Binder design against the DUF5753 domain-containing protein of Actinospica acidithermotolerans

A tyrosine in a loop marked one side of the site on this target, the DUF5753 domain-containing protein of Actinospica acidithermotolerans. Beside it lay strands and loops bearing a histidine, arginines and several aspartates. The starting design, an 88-residue minibinder, met this surface with its third and fourth helices.

Target sequence: MVHTVRLVGADVSLIRLHRSGSNPSRWRQEHLEVVLDSSDLFAELCGGCGLPMLERIDPYGSLMLSSAEMDQFVTELSGLRQREKARFSGELFDRIEQLARRCSADSDLQLRIDGD

Starting binder: MSERERRLLRRFYEAALEFIENGSEESAERLRAAARAVRESGGESSSEAEKRRRRQQFRQLREILAVNNPVDKEFYLARTRRWMRRLD

All structures and binding effects here were predicted by a model, and none is an experimental finding. Each variant was built on and compared with the template, the best design up to that point. Every swap was in the binder, and target residues are labelled as such.

Variant 1. The swaps were R to G at position 52, Q to K at 56 and R to Y at 86. R52 and Q56 had rested against target Y60, with Q56 also hydrogen bonding to target G61 and S62, while R86 paired with target D40 and D116. Predicted binding was greatly reduced. The model could not place the binder reliably, perhaps because both helices gave up contacts at once.

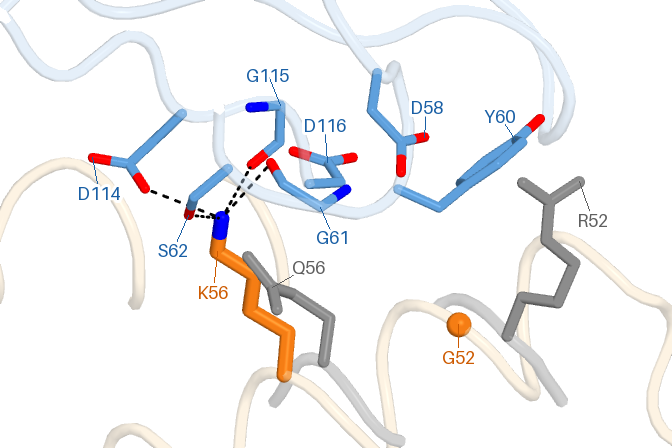
Q to K at 56 and R to G at 52 are shown near target Y60, G61 and S62, with old side chains gray, new ones orange and target residues blue. The close-ups each come from a single predicted structure, whose polar contacts are dashed; the text follows the consensus of the predictions, so the two can differ.

Variant 2. This combined E to R at position 63, F to Y at 75 and R to L at 79. E63 had paired with target R112, and F75 lay against target H31, V34 and D114. R79 formed a salt bridge to target D11 and a hydrogen bond to the target G115 backbone. The variant ranked far lower. Y75 hydrogen bonded to target D11, but L79 hardly reached it. R63 found target D114 while crowding the like-charged R112. Repulsion and the lost bridges were plausible causes.

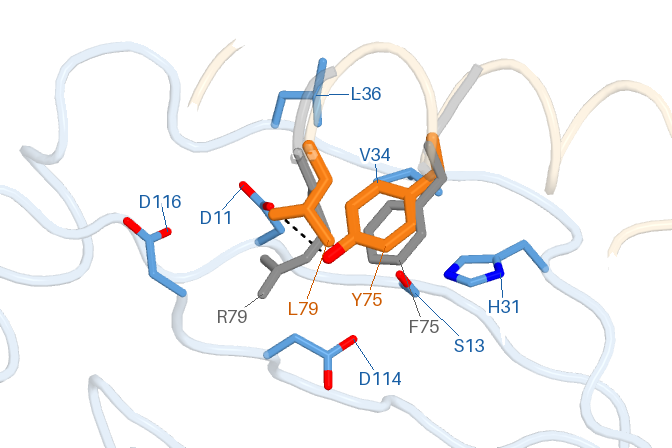
F to Y at 75 and R to L at 79 are shown with target D11, H31, V34 and L36.

Variant 3. R to M at position 53 came with R to K at 59 and R to D at 82. R53 and R82 had formed salt bridges with target D116 and D11 respectively, and R59 bonded to the target Y60 backbone. Predicted binding fell sharply, leaving no dependable pose. Removing positive charges and adding an acid probably suited this aspartate-rich patch poorly.

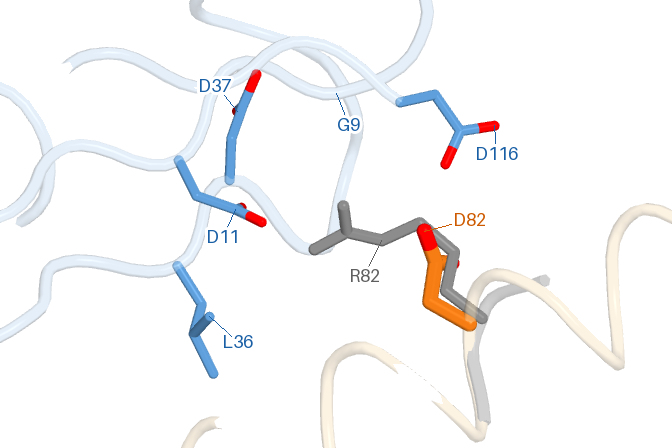
R to D at 82 is shown near target D11, D37 and D116, with the variant laid onto the earlier design's pose.

Variant 4. The swaps were A to V at position 49, which touched target Y60, E to I at 63, the partner of target R112, and R to K at 79, the partner of target D11. This ranked far below the template. V49 still met the tyrosine and K79 kept the salt bridge, but I63 made no lasting contact. The missing acid may have mattered, as may lysine's shorter reach and lack of a guanidinium group.

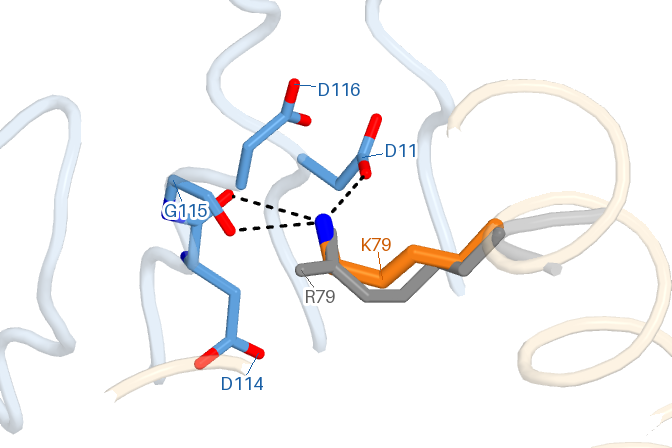
R to K at 79 is shown with target D11, D114, G115 and D116.

Variant 5. A to P at position 49 and Q to N at 56 altered residues touching target Y60, while V to M at 71 altered one touching target H31. Predicted binding was reduced. All three kept those contacts, but N56 bonded to the backbone of target G115 and D116 instead of G61 and S62. Binder Q60 and W83 lost their hydrogen bonds. Proline may also have strained the third helix.

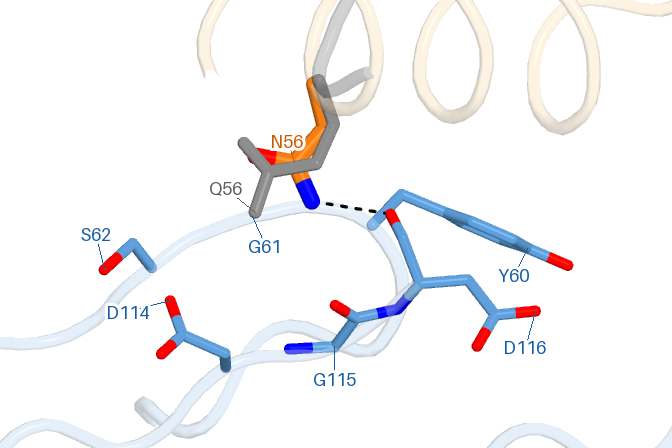
Q to N at 56 is shown among target Y60, G61, S62, G115 and D116.

Variant 6. This paired A to Y at position 49, beside target Y60, with D to V at 72 and R to H at 79. D72 had hydrogen bonded to target H31, and R79 to the target backbone near its D11 bridge. The ranking dropped steeply, and the binder's placement was uncertain. Histidine, short and usually uncharged, was probably a poor substitute for arginine.

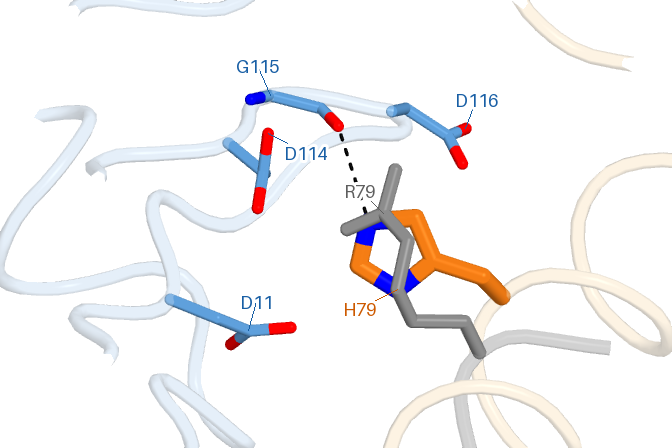
R to H at 79 is shown near target D11, D114, G115 and D116.

Variant 7. The swaps were R to P at position 52, Q to F at 60 and V to Q at 71. The old residues had touched target Y60, D114 and H31 respectively, the second through a hydrogen bond. A large reduction in predicted binding followed. Each new residue met the same partner, but F60 could not hydrogen bond, and binder A49 left target Y60. Proline may have distorted the helix.

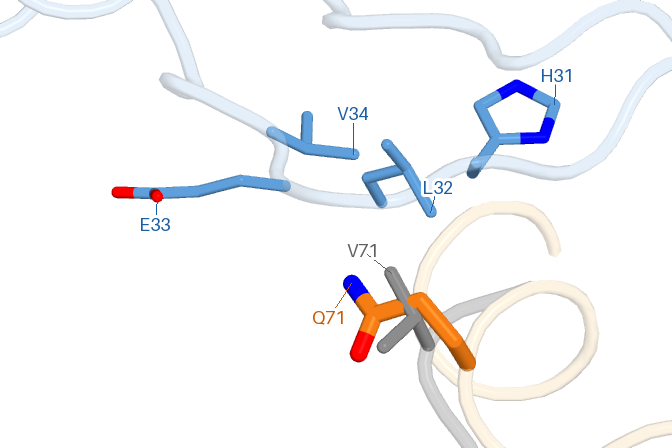
V to Q at 71 is shown against target H31, L32, E33 and V34.

Variant 8. R to Q at position 53, R to V at 79 and R to M at 86 replaced arginines that together paired with target D11, D40 and D116. The variant ranked much lower. No trustworthy pose emerged, likely because neutral side chains could not complement those aspartates.

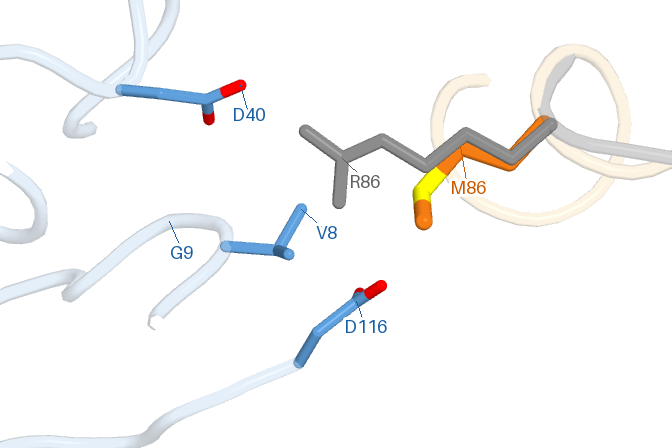
R to M at 86 is shown near target V8, D40 and D116, with the variant laid onto the earlier design's pose.

Variant 9. The swaps were A to E at position 49, N to D at 68 and F to Y at 75. A49 had touched target Y60, the loop residue N68 had no regular partner, and F75 lay on target H31, V34 and D114. Predicted binding improved, and all three swaps entered the template. E49 stayed on the tyrosine, and D68 formed a salt bridge with target R28. Y75 added packing against target D11 and L36 and hydrogen bonded to D114, while binder Y76 bonded to target R112. These additions plausibly shared the credit. Y75 had also appeared in variant 2, whose other swaps may have masked any benefit.

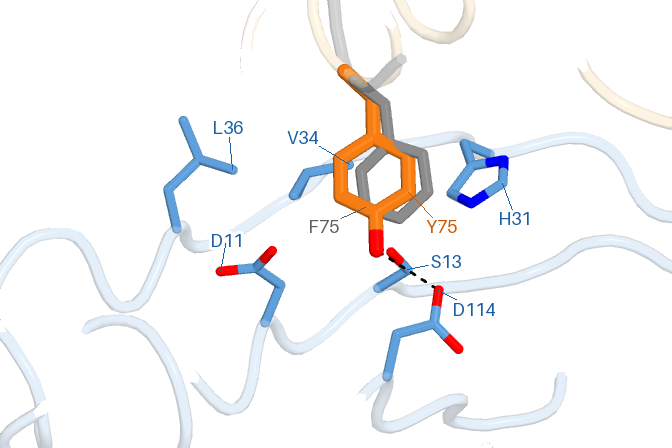
F to Y at 75 is shown among target D11, H31, V34, L36 and D114.

Variant 10. E to D at position 63 accompanied D to G at 72 and A to Y at 78. The old residues had paired with target R112, hydrogen bonded to target H31 and touched target L36, respectively. This variant ranked higher and became the template. D63 kept the bridge, and Y78 offered target L36 a ring. G72 only grazed target H31, but binder N69 now bonded to that residue's backbone. A broader hydrophobic contact and a better-seated loop were possible reasons.

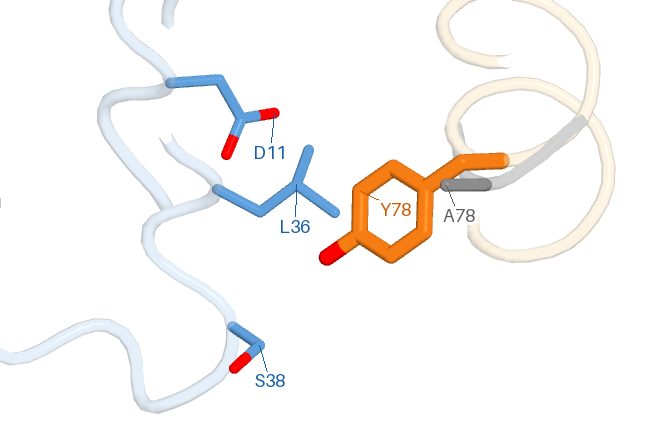
A to Y at 78 is shown with target D11, L36 and S38.

Variant 11. The swaps were N to E at position 69, V to A at 71 and R to W at 82. N69 had bonded to target H31, V71 lay along target H31 to E33, and R82 paired with target D11. Predicted binding was much reduced, with no settled pose. Alanine offered less packing surface and tryptophan no charge, and either may have contributed.

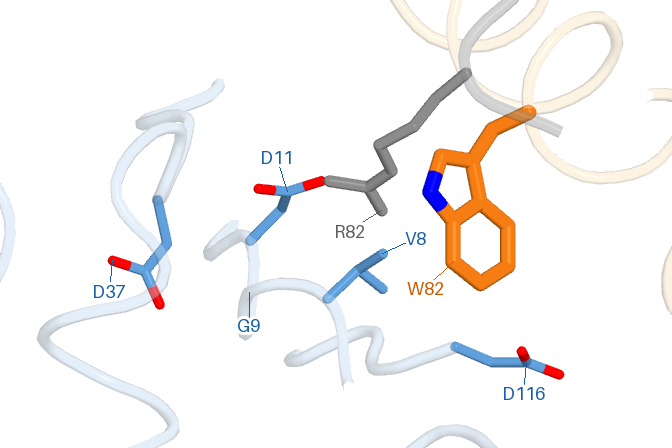
R to W at 82 is shown near target V8, D11, D37 and D116.

Variant 12. This joined G to H at position 72, Y to M at 75 and R to Q at 79. G72 had scarcely met target H31, Y75 spanned target D11, H31, V34, L36 and D114, and R79 paired with target D11. It fell far below the template. The pose was unreliable, possibly because a ring and a charge left the centre of the interface together.

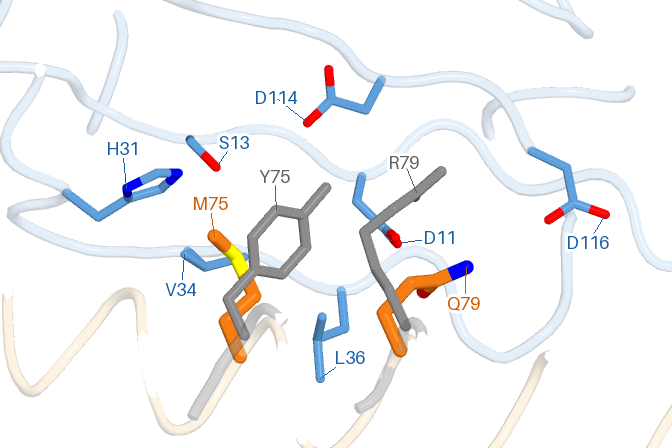
Y to M at 75 and R to Q at 79 are shown near target D11, H31 and D114, with the variant laid onto the earlier design's pose.

Variant 13. Q to E at position 60 and Y to F at 75 changed residues that hydrogen bonded to target D114, and R to E at 82 changed a partner of target D11. Predicted binding was heavily reduced, and the model found no convincing placement. Since phenylalanine had served in the starting design, the new acids facing aspartates were the likelier cause.

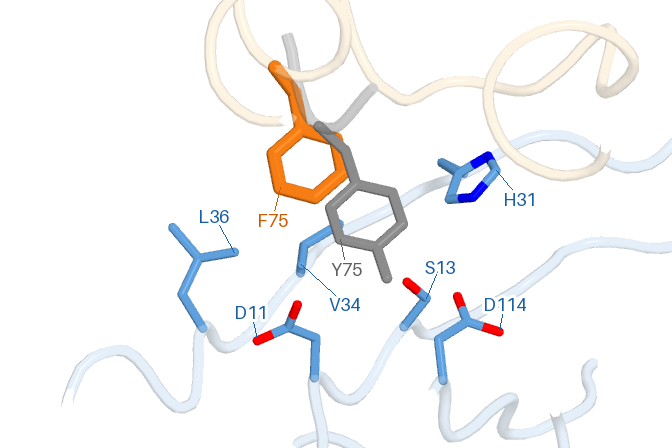
Y to F at 75 is shown among target D11, H31, V34 and D114, with the variant laid onto the earlier design's pose.

Variant 14. The swaps were Q to M at position 56, R to Y at 59 and V to S at 71. Q56 had bonded to target G61, S62 and G115, R59 bonded to target Y60, and V71 covered target H31 to E33. The ranking was far lower. M56 packed without hydrogen bonding, Y59 had no consistent partner, and S71 merely brushed the strand. These losses probably added up.

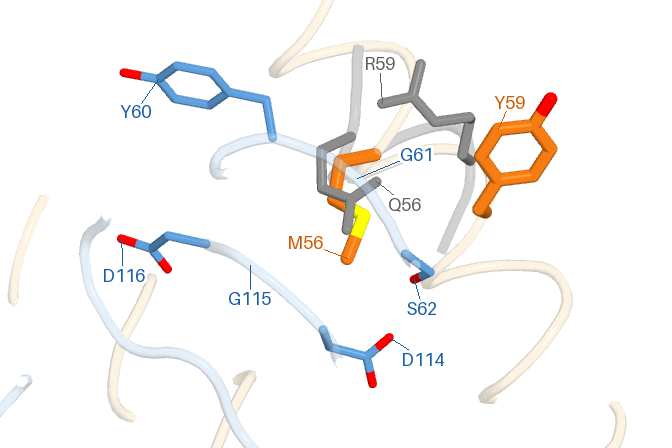
Q to M at 56 and R to Y at 59 are shown near target Y60, G61, S62 and G115.

Variant 15. R to K at position 53, D to G at 68 and R to I at 79 replaced salt-bridge partners of target D116, R28 and D11 respectively. Predicted binding dropped substantially. K53 still touched target Y60 and bonded to the D116 backbone, but all three bridges were gone, which likely explained much of the fall. Binder Y75 also lost target H31 and D114.

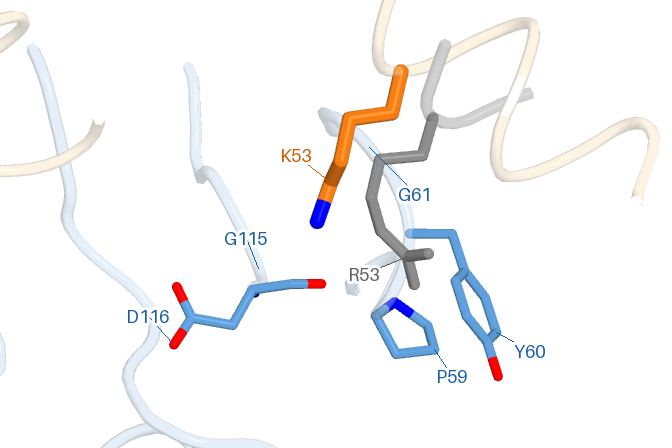
R to K at 53 is shown near target Y60 and D116, with the old binder laid onto the new pose.

Variant 16. The swaps were Q to N at position 56, N to D at 69 and R to K at 82. The old residues had engaged the target around G61, at H31 and at D11, respectively. Predicted binding was essentially unchanged, and the template stayed. N56 bonded to the target D116 backbone, D69 added a bond to target H31, and K82 paired with target D40 instead. Binder R59 lost its backbone bond, and binder Y75 and Y76 left target H31, so gains and losses may have balanced. The result suggested that N56 alone did not explain variant 5.

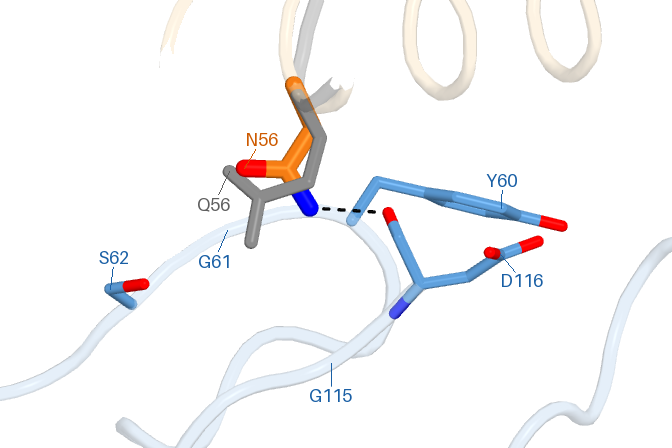
Q to N at 56 is shown with target Y60, G61, S62, G115 and D116.

The best design was variant 10, which ranked above the start and had a confidently predicted interface. It carried E49, D63, D68, G72, Y75 and Y78.

Final binder: MSERERRLLRRFYEAALEFIENGSEESAERLRAAARAVRESGGESSSEEEKRRRRQQFRQLRDILAVDNPVGKEYYLYRTRRWMRRLD

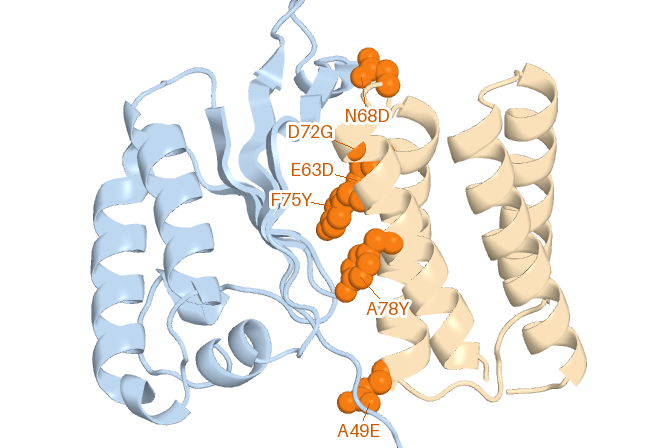
The whole final complex is shown with the target pale blue, the binder pale orange and side chains that differ from the start as orange spheres.

Because swaps always came in groups, preferences at single positions remained inferences. The predictions favored positive binder residues facing target D11 and D116, with arginine at 53, 79 and 86, and arginine or possibly lysine at 82. Every variant that replaced R79 ranked far lower, even with lysine. Acids were favored at binder 63 and 68, opposite target R112 and R28.

Between these charges, the predictions favored tyrosines at binder 75 and 78 against target V34 and L36, and valine at 71 along the target H31 strand, with a hydrogen-bonding residue at 69. Around target Y60 and D114, they favored binder R52 and R59, an amide at 56 and glutamine at 60. They argued against acids facing the target's aspartates, a positive charge beside target R112, prolines in the third helix, and trading salt bridges or hydrogen bonds for hydrophobic bulk.